Interviewer: The target is a nucleotidyltransferase-like domain-containing protein from Paenibacillaceae.

Target sequence: MELMKKHVSSMLQFEEGVIGLVSVSHPYPFHPQIDGLDLLLLVITSSACSRPSIEHLRMEGQRVMIRRTTCVGLEQWVSNGSDGRIIEWLLRGDVVFDKESFLEQIKARISQFPDELMKRKLLVEYEAFLKSCLQAKKNLSDGFQFDAHNDIIKTLNHYAHMELLEAGLHPEPSVWRQMRRFHPGIYKLYEELTTSPETLEQRIQLVLLACEFSIMSKMRSCSSLIFHILESREEPWSIMELASHPSMNGLHVDLTLILQKLVQRGYVREVAVMADPRESDALELRYKLPR

Starting minibinder: RELTAAFIILLAIAKMFEGDGDGDDDPEELDRLIRAVFDGDDDDDRDAALDDLVDFINEYMDDNGQEYDREALRSVLGVYIKRFIKDYDDD

Predicted structure:
């Protein structure tokens, strides 16, 4: 491993424009991101190069994956939060090469948790929390207790993520180890779901009830990205204008569902406008902050 | 002292009323209803107080578009509040 790693690192350092190199070796049992690989190398370049962004190699009997990105691409992933594996590799991997402390500076910026990144992550987690909570209600109502149980476990994971993100913390891979110290109340809900002597249905109902109230109490804070967009002008927004807003770029959230909840709660006003002056019977629904 | 599920639910409910602030009387009414369940002299008084608490919570959830089965709500609160009281007395 050391000889191969040194050889591969030497080869990569001669590539044009390389400014950073991070290695993730197979030092941990059951590593979910690199299981079946002996070495993962993350290469950061100053500009796009002709080399493939992903290479799978066999070197000296070792399975090696090389993944290349530009410094701009890395900053976009860090800012958008779209690939948590990149962030994990960057934070937990060994820095082999770091030109002018570029990687060190990026790591420091991640640790400060930029507000835009937090707002984007919160909106994604809230939408997922809402969806899984609704699915749990549906499956429980239909008598599908095991499916409802699976849904409520997902719901609790999103709840934990939302609380951590609001506190400016990055969720760790072992989130419930983190939550035991950070939020004993939510940890207790998970413990009750898993170990309580009540029936499975009663345990799911308990967690579902807590989640129902959390949907309402977290709605404003977790939807702050939407409020930021709506605040930017007085004119009502169509759903397509919201979805096309630059702040929503790369997000995969169900705006229809979230807006419906915001209107029901009174945080957002739904207004009807003429869709087309020539189509007198058609009204378009648009959204704005209440006055 | 260990947190119970009933306590966590009641805290989440109480925090929601504080955070939203639409009715100054709602947090006081919720607190009164919760106290009535815990202060009941016998099972009949506690059941009546529980029904009032359940109705208040269910109406609030309905007004905010969060439909929940009233009998499921009563069952969950009844079971876990009773367990909280038992655990508190045993400590």
């Amino acid at each position: 491993m050391e000889l191969m790693k040194k050889h591969v690192s030497s080869m990569l350092q001669f590539e044009e424009g390389v400014i950073g190199l991070v290695s993730v070796s197979h030092p941990y049992p059951f590593h979910p991101q690199i299981d079946g690989l002996d070495l993962l190398l993350l290469v950061i370049t100053s500009s796009a190069c002709s080399r493939p962004s992903i290479e799978h190699l066999r070197m000296e009997g070792q399975r090696v994956m090389i993944r290349r990105t530009t410094c701009v691409g890395l900053e976009q992933w860090v800012s958008n939060g779209s690939d948590g594996r990149i962030i994990e590799w960057l934070l937990r991997g060994d820095v082999v090469f770091d030109k002018e402390s570029f990687l060190e500076q990026i790591k420091a910026r991640i640790s400060q948790f930029p507000d835009e990144l937090m707002k984007r992550k919160l909106l994604v987690e809230y939408e997922a929390f809402l969806k899984s909570c609704l699915q749990a209600k549906k499956n429980l109502s239909d008598g599908f207790q095991f499916d409802a149980h699976n849904d409520i476990i997902k719901t609790l994971n999103h709840y934990a993520h939302m609380e951590l993100l609001e506190a400016g913390l990055h969720p760790e891979p072992s989130v419930w180890r983190q939550m035991r110290r950070f939020h004993p109340g939510i940890y207790k809900l998970y413990e009750e779901l898993t170990t309580s002597p009540e029936t499975l249905e009663q345990r799911i109902q308990l967690v579902l009830l807590a989640c129902e109230f959390s949907i309402m109490s977290k709605m404003r804070s977790c939807s702050s990205l939407i409020f930021h967009i709506l605040e930017s002008r007085e004119e009502p927004w169509s759903i397509m204008e919201l979805a096309s807003h630059p702040s929503m770029n790369g997000l995969h959230v169900d705006l229809t569902l979230i807006l419906q909840k915001l209107v029901q709660r009174g945080y957002v006003r739904e207004v009807a406008v003429m869709a087309d002056p020539r189509e007198s019977d058609a009204l378009e629904l648009r959204y704005k902050l209440p006055r | 002292r260990e947190l119970t599920a009933a306590f966590i639910i009641l805290l989440a409910i109480a925090k929601m009323f504080e955070g939203d602030g639409d009715g100054d009387d709602d947090p006081e009414e919720l607190d009164r209803l919760i106290r009535a369940v815990f202060d009941g002299d016998d099972d009949d008084d506690r059941d009546a107080a529980l029904d009032d608490l359940v109705d208040f919570i269910n109406e609030y959830m309905d007004d905010n578009g969060q439909e929940y089965d009233r009998e499921a709500l009563r069952s969950v609160l009844g079971v876990y509040i009773k367990r909280f009281i038992k655990d508190y007395d045993d400590d």

Designer: All structures and outcomes here are computed predictions, with no experiment behind them.

Interviewer: The first round changes the binder's V to Y at position 76 and Y to H at position 80. What happens?

Designer: V76 rests against target Q205 and L206, and Y80 against target E198 and L206. The variant scores below the starting design, which stays. It has no reliable pose, so contacts cannot explain why.

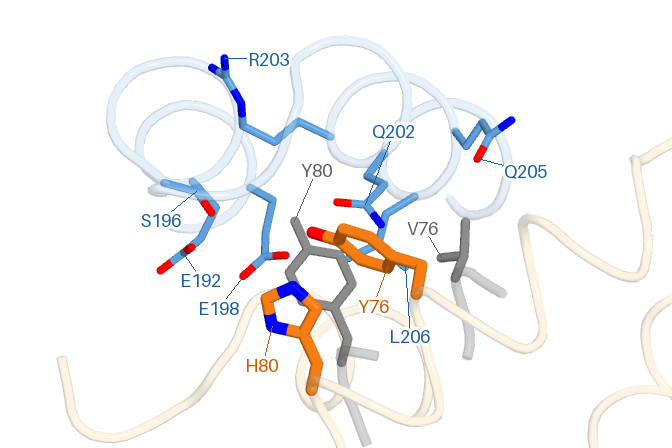
V to Y at position 76 and Y to H at position 80, with old side chains gray, new ones orange, and target residues including E198, Q205 and L206 blue. Here and below, any dashes link polar atoms that lie close in one sampled model; the text follows the consensus of the predictions, so the two can differ.

Interviewer: What about M to D at position 16 and Y to F at position 68?

Designer: M16 touches target F213, M216 and S217. Y68 lies on target L208, L209 and E212 and hydrogen-bonds to Q205. This pair scores above the start and is kept. D16 forms a salt bridge with target R265, while F68 keeps the packing without the hydrogen bonds. The hydroxyl seems dispensable, though either mutation could supply the gain.

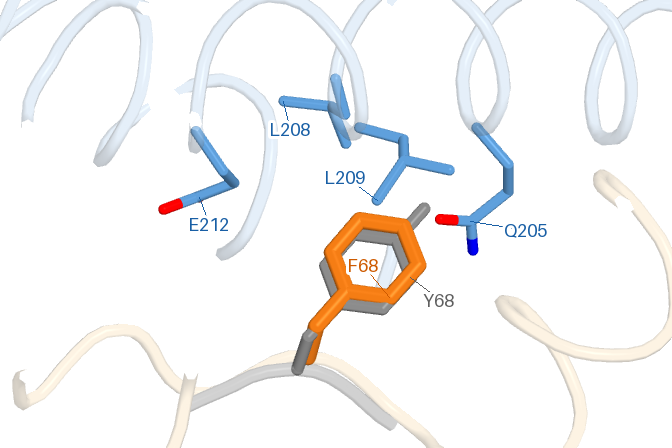
Y to F at position 68, beside target Q205, L208, L209 and E212.

Interviewer: And I to M at position 13, with Y to K at position 80?

Designer: I13 contacts target F213, and Y80 still meets target E198 and L206. The result falls below the best design so far. M13 retains its contact, and K80 makes salt bridges with target E192 and E198, but binder R83 loses its bridge to E192. The new charge pairs may partly just replace an existing one.

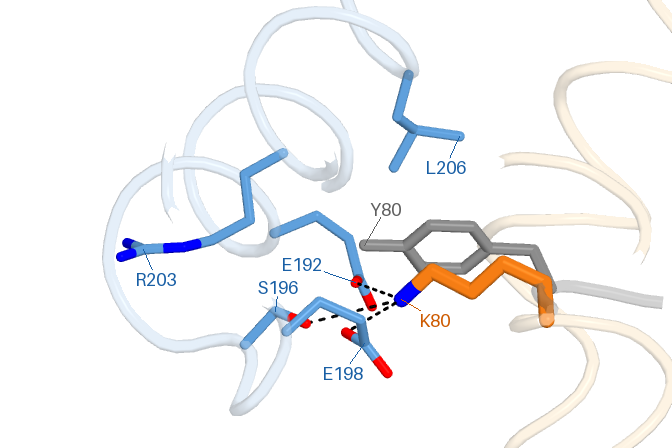
Y to K at position 80, near target E192, S196, E198 and L206.

Interviewer: Next come Y to H at position 60, N to Y at position 64, Q to M at position 66 and V to A at position 76.

Designer: Y60, N64 and Q66 all touch target M216, and the first two hydrogen-bond to target R265. V76 sits on target Q205 and L206. This scores far below the best design so far, without a dependable pose. Disturbing three neighbors around M216 could be responsible.

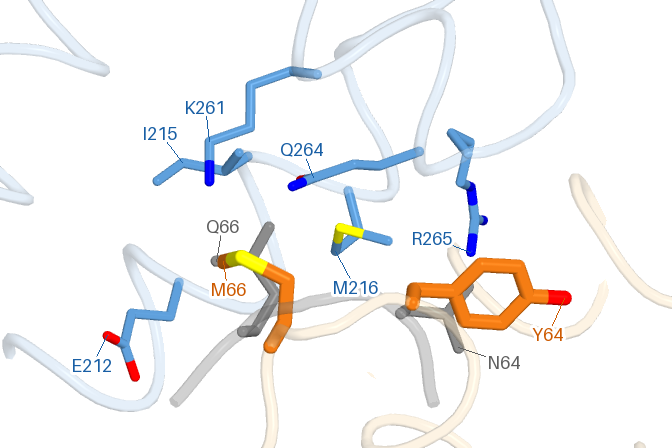
Q to M at position 66 and N to Y at position 64, with target E212, M216 and R265.

Interviewer: How about D to N at position 20, Q to V at position 66, V to A at position 76 and Y to R at position 80?

Designer: D20 has no stable contact. On the target, Q66 touches M216, V76 touches Q205 and L206, and Y80 touches E198 and L206. The combination scores above the best design so far, so all four carry forward. R80 pairs with target E192 while still lying against L206, suggesting that arginine suits a spot where acidic and hydrophobic surfaces meet. V66 meets target E212, A76 meets target Q202 and L206, and N20 makes only glancing contacts. No single mutation can take the credit.

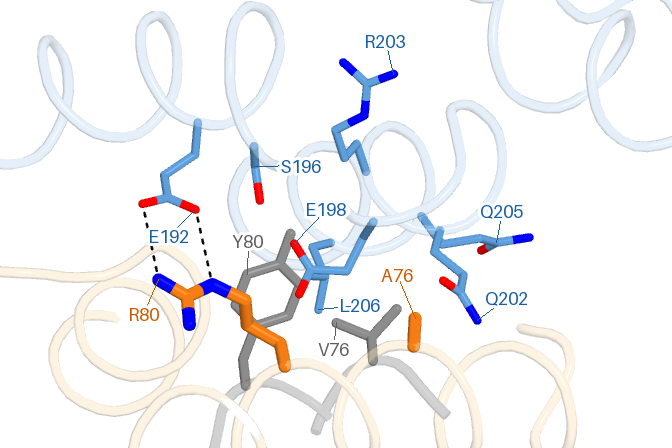
Y to R at position 80 and V to A at position 76, with target E192, Q202 and L206.

Interviewer: What of L to N at position 3 and D to N at position 16?

Designer: L3 has a backbone hydrogen bond to target K188, and D16 now lies against target F213 and S217. The variant scores about level with the best design so far and is not adopted. N3 only grazes K188, while N16 keeps both contacts and hydrogen-bonds to the S217 backbone. The charge at position 16 may be unnecessary, or the effects may cancel.

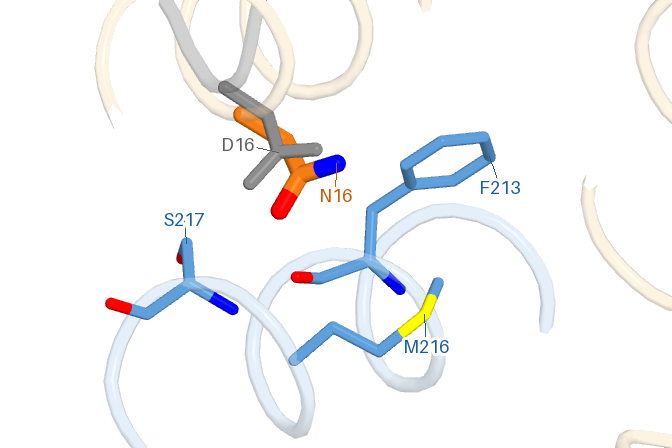
D to N at position 16, beside target F213, M216 and S217.

Interviewer: Now T to K at position 4, I to F at position 8, F to M at position 68 and V to E at position 79?

Designer: T4 and V79 only brush the target. I8 sits against target G185, K188 and L189, and F68 against target L208, L209 and E212. This round lands far below the best design so far, and the binder cannot be placed confidently. Reshaping two well-packed side chains is a plausible cause, though the added charges could matter too.

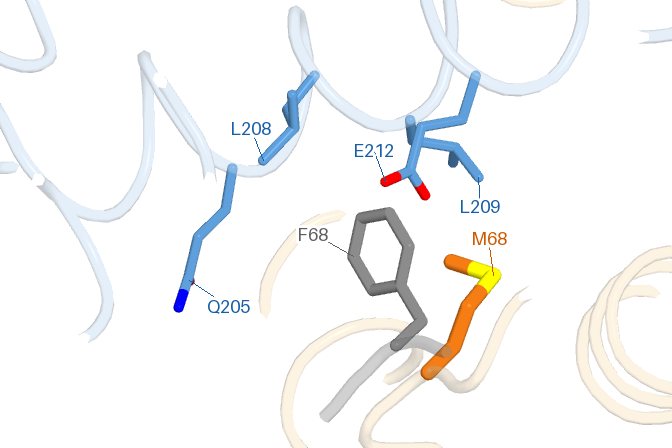
F to M at position 68, with target L208, L209 and E212.

Interviewer: And D to E at position 16, with M to E at position 61?

Designer: D16 touches target F213 and S217, while M61 lies across target E212, F213 and M216. The pair scores far below the best design so far and yields no trustworthy pose. Glutamate at position 61 probably puts a negative charge against hydrophobic surface and beside another acid, although that mutation is not tested alone.

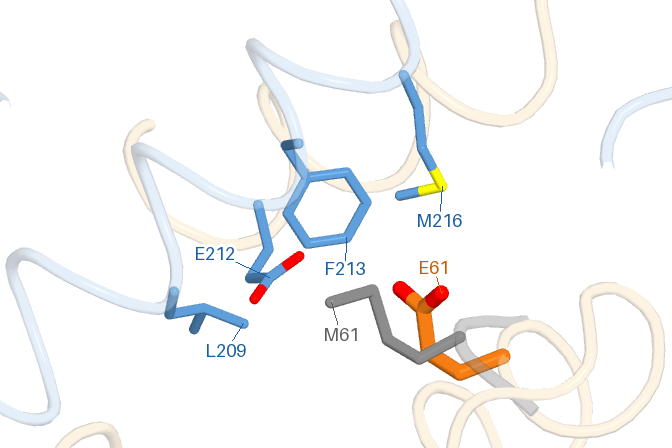
M to E at position 61, laid onto the earlier design's pose, with target E212, F213 and M216.

Interviewer: What follows from A to G at position 5 and L to A at position 77?

Designer: A5 contacts target E192, and L77 contacts target L206. The variant comes in far below the best design so far. Its placement is uncertain, but both mutations remove packing atoms, and glycine may also loosen the first helix.

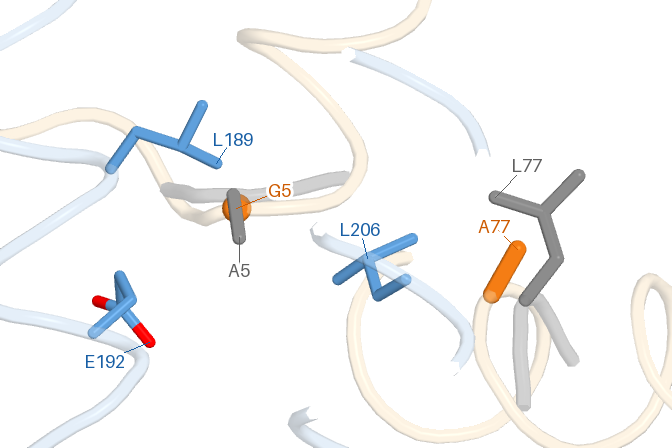
L to A at position 77 and A to G at position 5, near target L189, E192 and L206.

Interviewer: Then A to L at position 6 and I to V at position 9?

Designer: A6 has no lasting target contact, while I9 touches target L206, L209 and A210. This scores far above the best design so far, and both mutations are kept. L6 skims L206, and V9 holds L206 and L209. Nearby, binder L3 gains target P184, A5 gains a backbone hydrogen bond to target E192, and D16 hydrogen-bonds to target S217. Redistributing bulk may seat the first helix better, but a few contacts are lost elsewhere, and these shifts do not fully explain so large a gain.

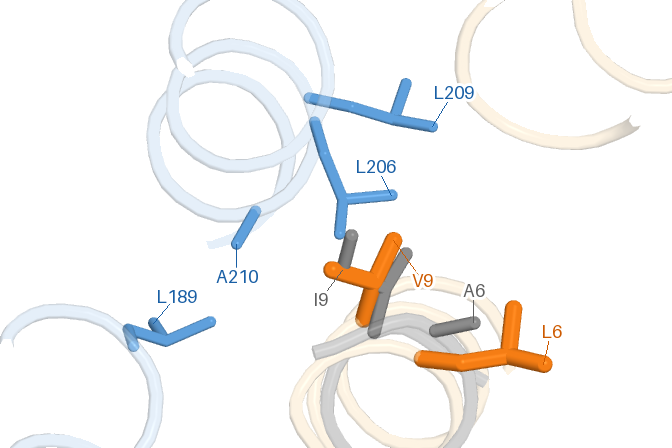
I to V at position 9 and A to L at position 6, with target L206, L209 and A210.

Interviewer: How do A to L at position 72 and Y to E at position 88 fare?

Designer: A72 touches target Q205, and Y88 has no consistent partner on the target. Together the mutations score below the best design so far. L72 still meets Q205, and E88 gains nothing. Binder S75 switches its hydrogen bond from target Q202 to Q205, and D16 loses its bond to target S217, so the larger leucine may nudge the binder.

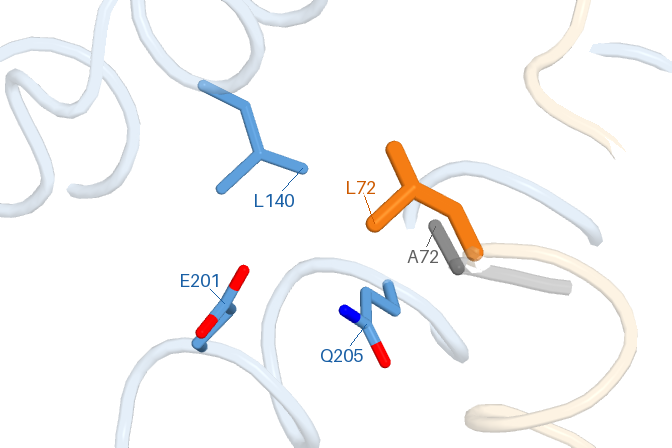
A to L at position 72, near target L140, E201 and Q205.

Interviewer: And A to E at position 12, with I to L at position 57?

Designer: A12 lightly touches target A210, F213 and S217, and I57 leans on F213. The score is about even with the best design so far, which stays. E12 hydrogen-bonds to target Y159, while L57 scarcely reaches F213, so a gain may offset a loss.

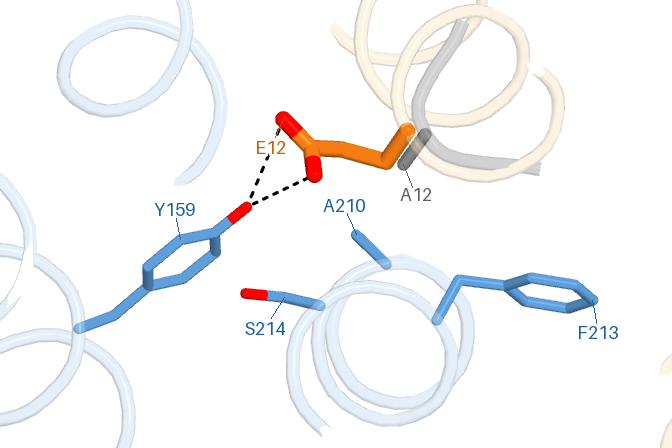
A to E at position 12, with target Y159, A210, F213 and S214.

Interviewer: What about T to V at position 4, I to M at position 13, D to N at position 24 and V to A at position 79?

Designer: T4 grazes target K188 and E192, I13 meets target L209 and F213, D24 has no regular contact, and V79 meets target E198 and Q202. The set scores below the best design so far. V4 settles against K188, but M13 loses L209, A79 hardly reaches its partners, and N24 adds nothing. Thinner packing may be the cost. Both rounds containing M13 lose ground, though neither isolates it.

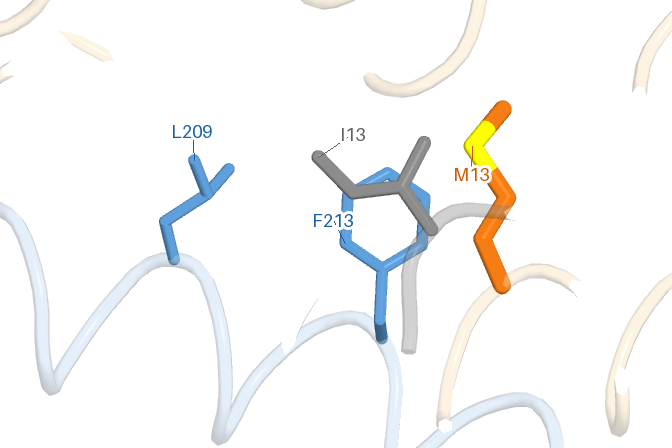
I to M at position 13, beside target L209 and F213.

Interviewer: Suppose A to E at position 12 joins A to L at position 72?

Designer: Again, A12 brushes target A210, F213 and S217, and A72 touches target Q205. This pairing scores below the best design so far. E12 makes only faint contacts, and L72 stays on Q205. The S75 switch and the lost D16 hydrogen bond both recur, pointing to L72 as a likely cause.

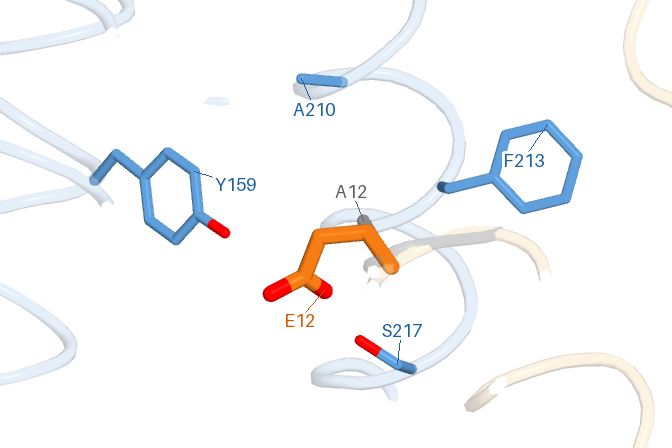
A to E at position 12, with target Y159, A210, F213 and S217.

Interviewer: Which design is best overall?

Designer: The one from round ten, which scores far above the start and has a confident predicted interface. Its new residues are L6, V9, D16, N20, V66, F68, A76 and R80.

Final sequence: RELTALFIVLLAIAKDFEGNGDGDDDPEELDRLIRAVFDGDDDDDRDAALDDLVDFINEYMDDNGVEFDREALRSALGVRIKRFIKDYDDD

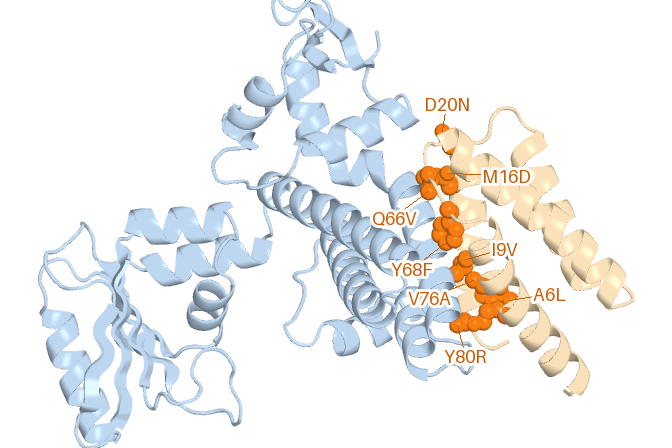
The whole final complex, with the target pale blue, the binder pale orange and side chains that differ from the start as orange spheres.

Interviewer: So what does this target want from a binder?

Designer: The predictions favor hydrophobic cover over target L206, L209 and F213, supplied by binder V9, I13, F17, I57, Y60, M61, F68, L73, A76 and L77, with I8 on target L189. Leucine at position 6 with valine at position 9 is strongly favored as a pair. Around that core, they favor complementary polar groups: binder R80 and R83 toward the acidic patch of target E192 and E198, and binder D16 and N64 toward target R265.

They disfavor designs that put an acid at position 61, enlarge position 72, trim positions 5 and 77 together, or reshape several packed residues at once. Because every round combines mutations, these lessons about individual positions remain inferences.